# Mutating a minibinder against acylphosphatase-2

Target, acylphosphatase-2: MSALTKASGALKSVDYEVFGRVQGVCFRMYTEEEARKLGVVGWVKNTRQGTVTGQVQGPEDKVNAMKSWLSKVGSPSSRIDRTNFSNEKEISKLDFSGFSTRY

Starting binder, 87 residues: MEELMREARDKLERALRAKSFEELRSIMRELSPILKRLNAEVGDEAAERLIEKFEYIVDREEDFWRLRQYALDMAELAMYLVRRAAQ

Predicted starting complex, target first:
């Protein structure tokens, strides 16, 4: 049983794309760790365009915390120029069992 | 620090060429103490958790492609921590 099944409030889903110096700085690994710490699920991937993209799902307050991290913090030594969020919506259940790196 | 960078890069190359689970697991077991030594200098809590994750995975991952990716990630984390310790 995950911590997400005991959270109050609505479940949210959001897609993201992070622009900047975000590849070659372990961004994906640190994203996984932050997601695990917050108890959100989804995935993260490097793109051929040099960005980092993915999807985050979980309780609204945890998704908001993850959005803040993805737009303002990132991995140490990364430089986030901007982050786009899209397809933000309420969902009735999680589509993932954990948070993973896609290749 | 330059010796550790060379060592991490050598292990990355070995992981790319590895042809067996045993080879990949050996590489990961060699990287674990290197990562811990590096993070003792850096003091990164997230890196500490990532190292613990890798140590948990090394004997439990049954997909060869995924195990190789974890070994590559460990080597990349090592090189990253070398650069941060040098700053």
């Amino acid at each position: 049983m995950s911590a997400l099944t005991k959270a109050s409030g609505a479940l949210k889903s959001v897609d993201y794309e992070v622009f900047g110096r975000v590849q070659g700085v372990c961004f994906r690994m640190y994203t996984e760790e932050e997601a695990r710490k917050l108890g959100v699920v989804g995935w993260v991937k490097n793109t051929r365009q040099g960005t980092v993209t993915g999807q985050v799902q979980g309780p609204e307050d945890k998704v908001n915390a993850m959005k803040s991290w993805l737009s303002k913090v990132g991995s140490p030594s990364s430089r986030i120029d901007r982050t786009n969020f899209s397809n933000e919506k309420e969902i009735s259940k999680l589509d993932f069992s954990g948070f993973s790196t896609r290749y | 620090m330059e010796e550790l960078m060379r060592e991490a890069r050598d292990k990355l190359e070995r992981a790319l060429r590895a042809k067996s689970f045993e080879e990949l697991r050996s590489i990961m077991r060699e990287l674990s103490p290197i990562l811990k030594r590096l993070n003792a200098e850096v003091g990164d809590e997230a890196a500490e958790r990532l190292i613990e994750k890798f140590e948990y995975i090394v004997d439990r991952e049954e997909d060869f492609w995924r195990l190789r990716q974890y070994a590559l990630d460990m080597a990349e984390l090592a090189m990253y921590l070398v650069r941060r310790a040098a700053q």

The site combines a target helix bearing Met29, Tyr30, Glu32 and Glu33 with loop residues including Cys26, Pro76 and Tyr103. The binder faces it with helices 3 and 4 and the loop preceding helix 3. However plausible, all structures and binding effects here are computed, not measured.

## 1. p.Lys11Tyr/p.Pro33Glu

Scoring of p.Lys11Tyr/p.Pro33Glu places it above the starting design in predicted binding. Neither position, in binder helices 1 and 2, steadily touches the target before or after, so any effect is presumably indirect. Elsewhere, binder Arg49 gains a salt bridge to target Glu33, while binder Tyr80 and Arg84 lose hydrogen bonds. Both mutations carry forward.

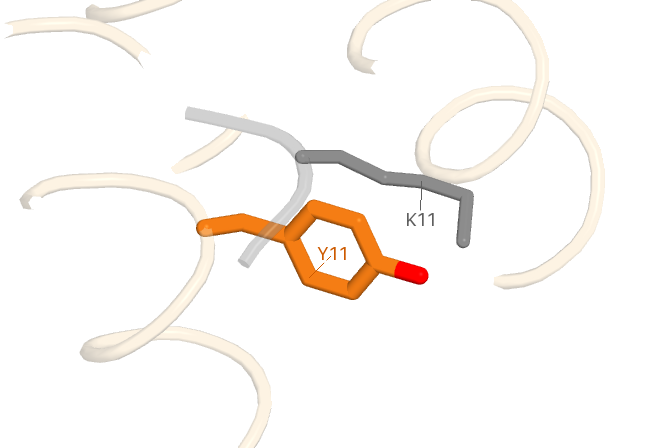
The p.Lys11Tyr site, with old side chain gray and new orange; target residues, blue in these close-ups, are too distant to appear. Each close-up shows one of several predicted models, with close polar atoms joined by dashes; the text counts only contacts that most of the models share.

## 2. p.Ala46Arg/p.Leu77Ile

Predicted binding after p.Ala46Arg/p.Leu77Ile: sharply reduced. In helix 3, Ala46 nestles against target Tyr30 and Glu33; arginine instead pairs with target Glu32. In helix 4, isoleucine keeps Leu77's contact with target Met29 but loses Cys26. The binder shifts and its Asp44 leaves target Tyr30, so the new salt bridge seems a poor trade.

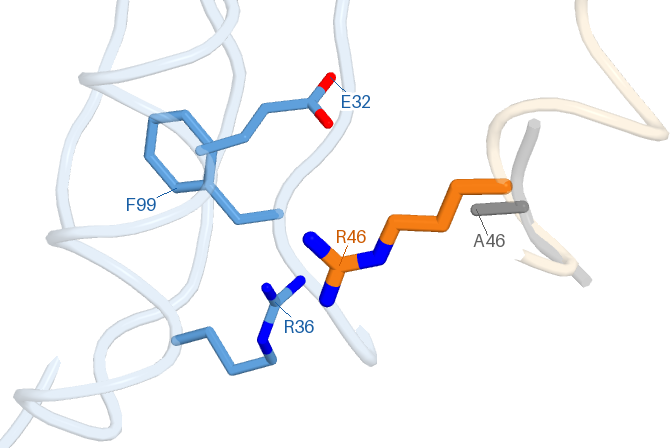
p.Ala46Arg with target Glu32, Arg36 and Phe99, designs superposed.

## 3. p.Tyr70Lys

Checked p.Tyr70Lys in silico; it looks like a major downgrade. Tyr70, in helix 4, rests against target Tyr103, whereas this lysine finds no steady partner. The binder moves and its Arg49 loses the salt bridge, suggesting that the ring helps seat this design.

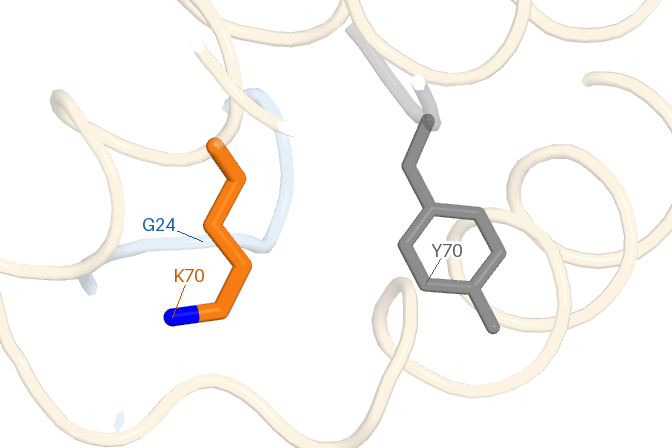
p.Tyr70Lys with target Gly24, designs superposed.

## 4. p.Leu77Asn

Scoring of p.Leu77Asn puts predicted binding far below the running best. Leu77 covers target Cys26 and Met29, and with asparagine no reliable placement emerges. A polar amide probably suits these greasy, sulfur-containing neighbors poorly.

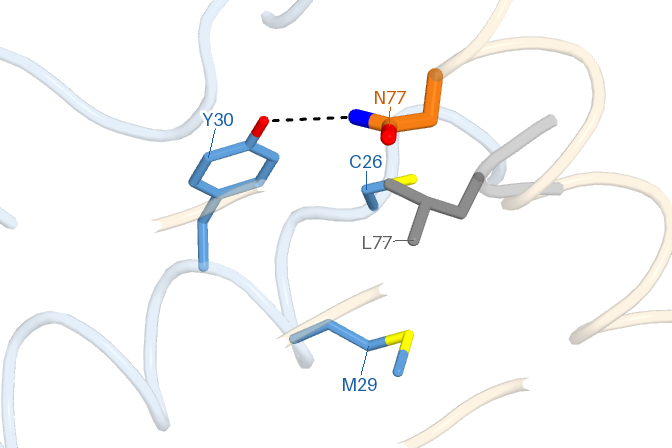
p.Leu77Asn with target Cys26, Met29 and Tyr30.

## 5. p.Asp44Phe/p.Tyr80Ile

Modelled binding after p.Asp44Phe/p.Tyr80Ile: greatly reduced. The binder's loop residue Asp44 hydrogen-bonds to target Tyr30, and Tyr80, in helix 4, lies against target Cys26, Tyr30 and Pro76. The mutant has no dependable binding mode. Phenylalanine cannot make that hydrogen bond and isoleucine lacks a flat ring; either could be responsible.

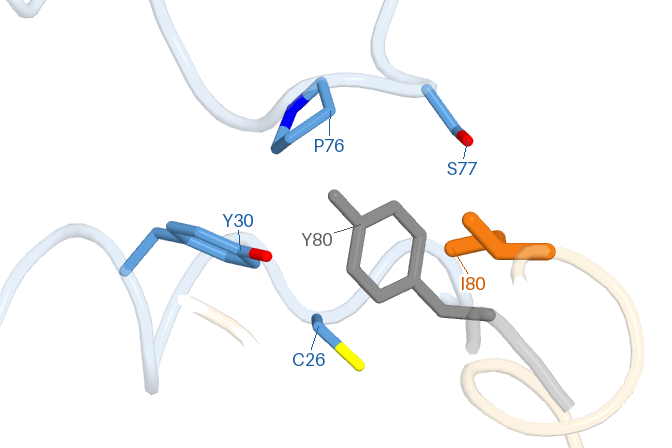
p.Tyr80Ile with target Cys26, Tyr30, Pro76 and Ser77.

## 6. p.Leu50Asp/p.Tyr70Arg

Checked p.Leu50Asp/p.Tyr70Arg computationally; it looks like a steep downgrade, with the binder's position left uncertain. Leu50, in helix 3, sits against target Met29, Tyr30 and Glu33, so aspartate would bring negative charge to a largely nonpolar patch beside another acid. Losing Tyr70's ring against target Tyr103 may also contribute.

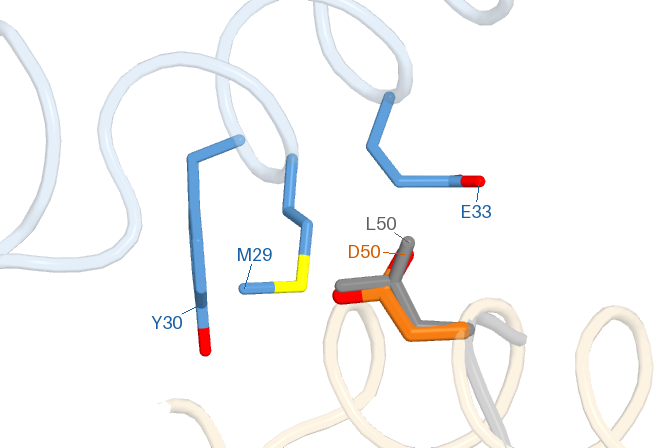
p.Leu50Asp with target Met29, Tyr30 and Glu33, designs superposed.

## 7. p.Ala46Glu/p.Arg49Lys

Scoring of p.Ala46Glu/p.Arg49Lys predicts binding far below the running best. Both original helix 3 residues touch target Glu33, Arg49 through a salt bridge. The mutant docks differently, and neither replacement holds a contact. Repulsion between binder Glu46 and target Glu33 is plausible, though this pair cannot establish it.

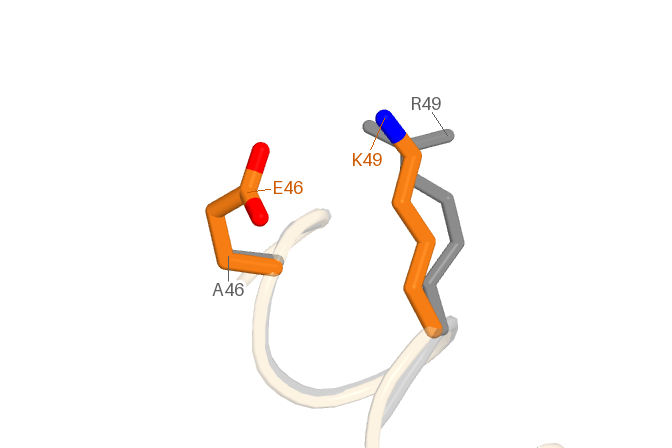
p.Ala46Glu/p.Arg49Lys, designs superposed, with no target residue close enough to draw.

## 8. p.Arg49Gln/p.Tyr70Met

Expected binding after p.Arg49Gln/p.Tyr70Met: much reduced, with no trustworthy arrangement of the complex. Glutamine removes the charge that pairs with target Glu33, and methionine removes the ring beside target Tyr103. Their effects cannot be separated.

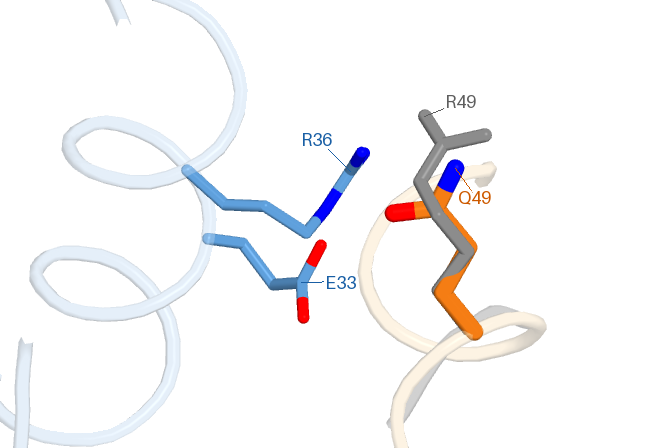
p.Arg49Gln with target Glu33 and Arg36, designs superposed.

## 9. p.Tyr70Lys/p.Tyr80His

Checked p.Tyr70Lys/p.Tyr80His in silico; it looks like an upgrade. His80 retains tyrosine's contacts with target Cys26, Tyr30 and Pro76 and adds hydrogen bonds to target Tyr30 and Ser77. Lys70 now lies along target Tyr103 and hydrogen-bonds to it.

Since p.Tyr70Lys alone fares badly, His80 makes the difference here, perhaps because its smaller, polar ring seats helix 4 more favorably. Both mutations carry forward.

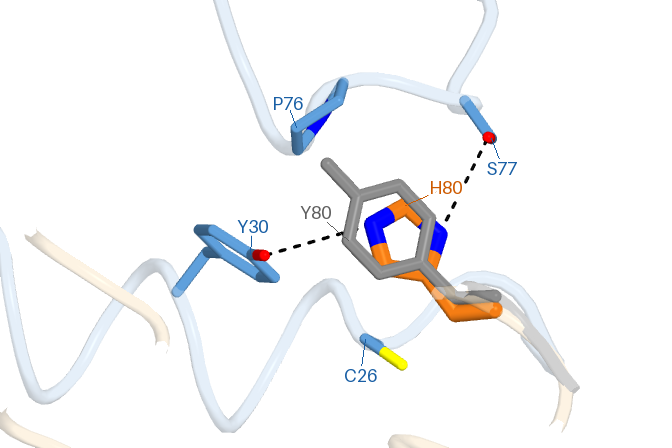
p.Tyr80His with target Cys26, Tyr30, Pro76 and Ser77.

## 10. p.Arg49Glu

Scoring of p.Arg49Glu places predicted binding below the running best. By now Arg49 simply leans on target Glu33. Glutamate does too, but sets two negative charges together, a likely penalty. Binder Lys70 also loses its hydrogen bond to target Tyr103.

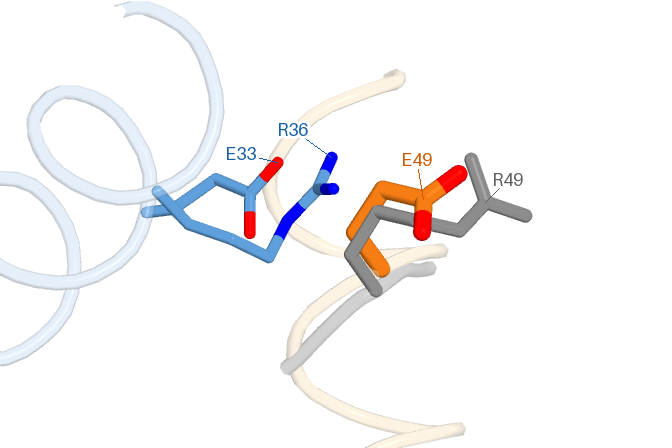
p.Arg49Glu with target Glu33 and Arg36.

## 11. p.Leu50Tyr

Predicted binding after p.Leu50Tyr: reduced. Tyrosine keeps leucine's contact with target Met29 but exchanges target Tyr30 and Glu33 for Glu32. Binder Phe54 also comes off target Met29, suggesting that the ring is too bulky here.

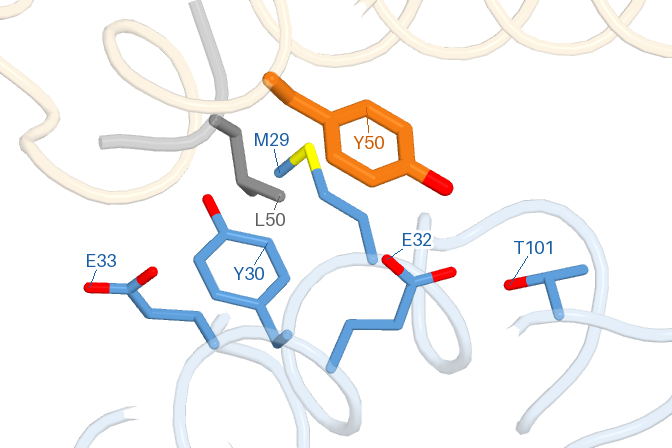
p.Leu50Tyr with target Met29, Tyr30, Glu32 and Glu33.

## 12. p.Leu50Ile

Checked p.Leu50Ile by computation; it looks like an upgrade. Isoleucine touches the same target residues as leucine: Met29, Tyr30 and Glu33. Its branching may fit better, but the contacts do not explain the gain; binder His80 even loses its packing against target Tyr30. Ile50 carries forward.

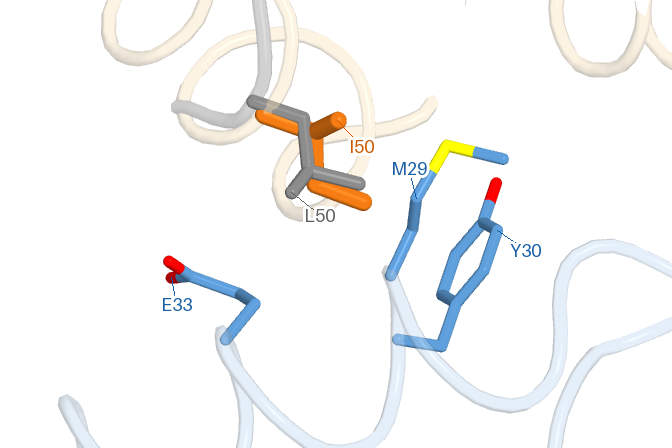
p.Leu50Ile with target Met29, Tyr30 and Glu33.

## 13. p.Glu76Tyr/p.Arg84Ala

Scoring of p.Glu76Tyr/p.Arg84Ala leaves predicted binding below the running best. In helix 4, Glu76 hydrogen-bonds to the backbone of target Val25 and Cys26 and touches Gly24 and Met29; tyrosine only grazes Cys26. Alanine gives up Arg84's hydrogen bond to target Tyr30 and its contact with target Pro76. Either loss could matter.

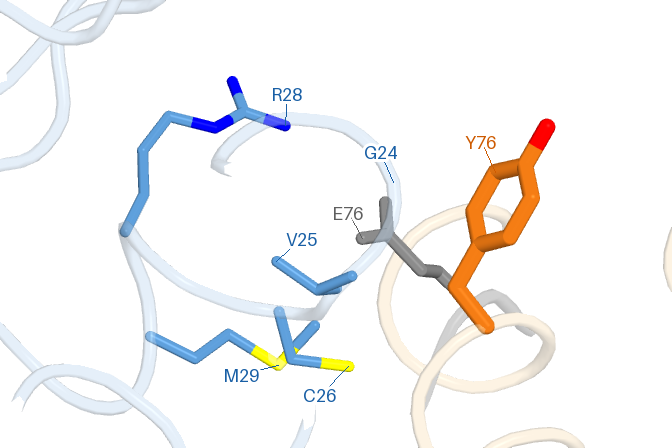
p.Glu76Tyr with target Gly24, Val25, Cys26 and Met29.

## 14. p.Lys53His/p.Phe54Asp

Modelled binding after p.Lys53His/p.Phe54Asp: severely reduced, and the binder cannot be placed reliably. In helix 3, Lys53 forms a salt bridge with target Glu32 and Phe54 covers target Met29. Shorter, mostly neutral histidine is probably a poor partner for the acid, as is charged aspartate for the methionine.

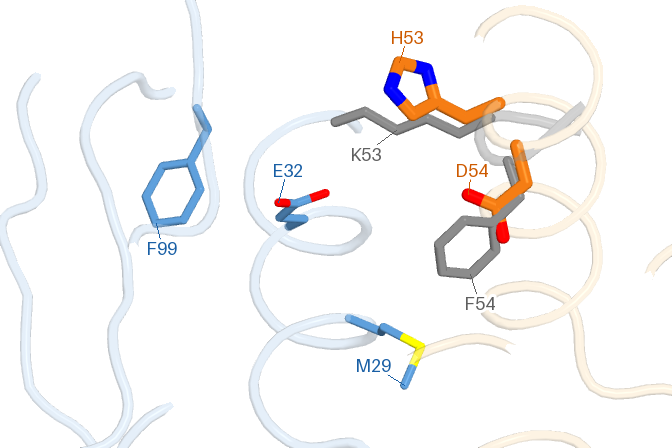
p.Lys53His/p.Phe54Asp with target Met29, Glu32 and Phe99, designs superposed.

## 15. p.Ala47Leu/p.Glu76Asn

Checked p.Ala47Leu/p.Glu76Asn in silico; it looks like a large downgrade. Position 47, in helix 3, only skims target Tyr30 either way. Asn76 merely brushes target Gly24, losing glutamate's backbone hydrogen bonds, and binder Asp73 lets go of target Arg28. The shorter, uncharged Asn76 is the likelier cause, though it is not tested alone.

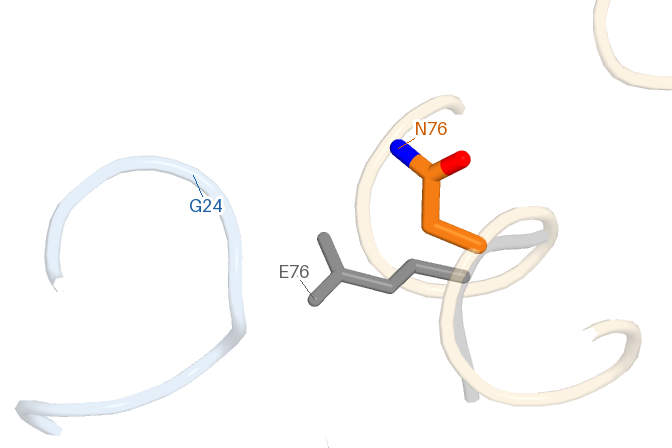
p.Glu76Asn with target Gly24, designs superposed.

## 16. p.Arg49Lys

Scoring of p.Arg49Lys puts predicted binding level with the running best, which stays. Lysine preserves both the positive charge and the contact with target Glu33. That points toward Glu46 as the trouble in mutant 7, although the background has since changed.

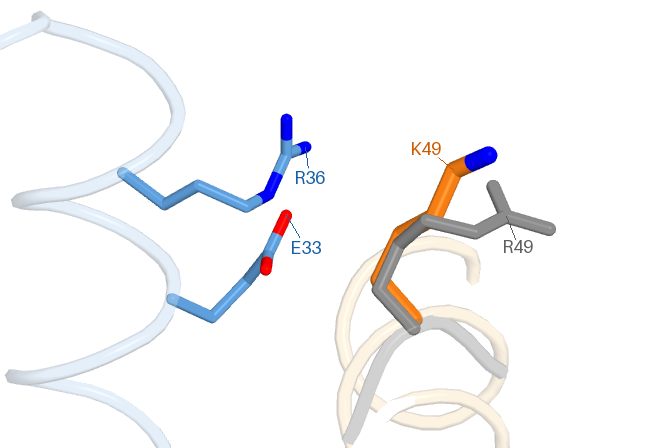
p.Arg49Lys with target Glu33 and Arg36.

## 17. p.Arg49His/p.Arg66Leu

Expected binding after p.Arg49His/p.Arg66Leu: essentially unchanged. His49 keeps the contact with target Glu33 and adds hydrogen bonds to target Glu33 and Arg36. In helix 4, Leu66 settles against target Tyr103, which arginine hardly reaches. The extra contacts bring no evident net benefit, and neither mutation is kept.

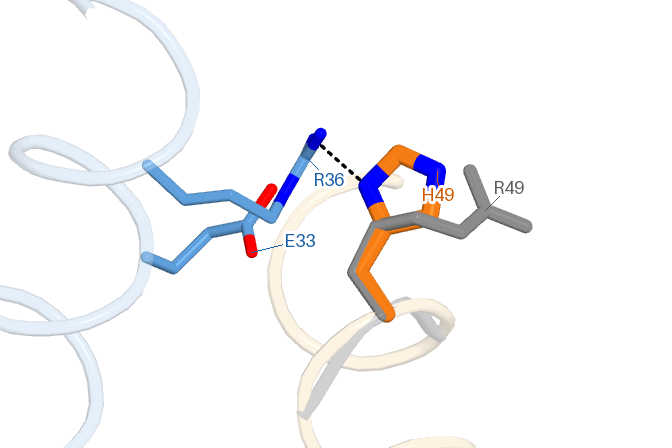
p.Arg49His with target Glu33 and Arg36.

## 18. p.Phe54Leu

Checked p.Phe54Leu computationally; it looks like a wash. Leucine scarcely reaches target Met29, which phenylalanine covers, and binder Glu76 loses that contact too. Full contact from position 54 seems dispensable, at least with a hydrophobic replacement. Phe54 stays.

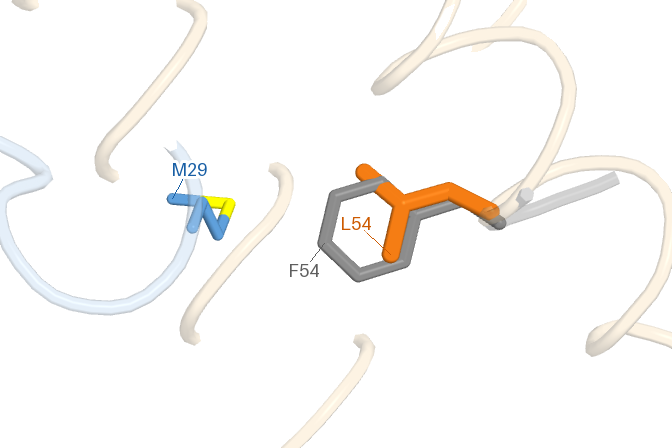
p.Phe54Leu with target Met29.

## The resulting design and what the target wants

The best design is mutant 12, carrying p.Lys11Tyr/p.Pro33Glu/p.Leu50Ile/p.Tyr70Lys/p.Tyr80His. It has a confidently modelled interface and is predicted to bind far better than the start.

Final binder: MEELMREARDYLERALRAKSFEELRSIMRELSEILKRLNAEVGDEAAERIIEKFEYIVDREEDFWRLRQKALDMAELAMHLVRRAAQ

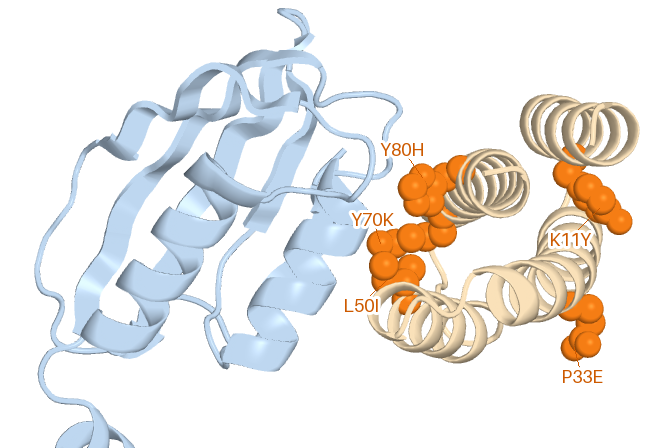
The final complex, with target pale blue, binder pale orange and side chains that differ from the start as orange spheres.

The predictions favor medium-sized hydrophobic side chains around target Met29: isoleucine at binder position 50 and leucine at 77, with phenylalanine or leucine at 54. Tyrosine at 50 and asparagine at 77 are disfavored, as are the pairs introducing aspartate at 50 or 54.

Along the target's loops, they favor binder His80 reaching Ser77 and Glu76 bonding to the Val25 and Cys26 backbone. Binder Trp65, Gln69, Lys70 and Asp73 gather around target Tyr103, with Lys70 favored only alongside His80. Binder Asp44 and Arg84 hydrogen-bond to target Tyr30, though neither is tested alone.

Facing target Glu32 and Glu33, the predictions favor keeping binder Lys53 and a small Ala46, on evidence from paired mutations. Position 49 tolerates arginine, lysine or, alongside Leu66, histidine, but an acid there is best avoided.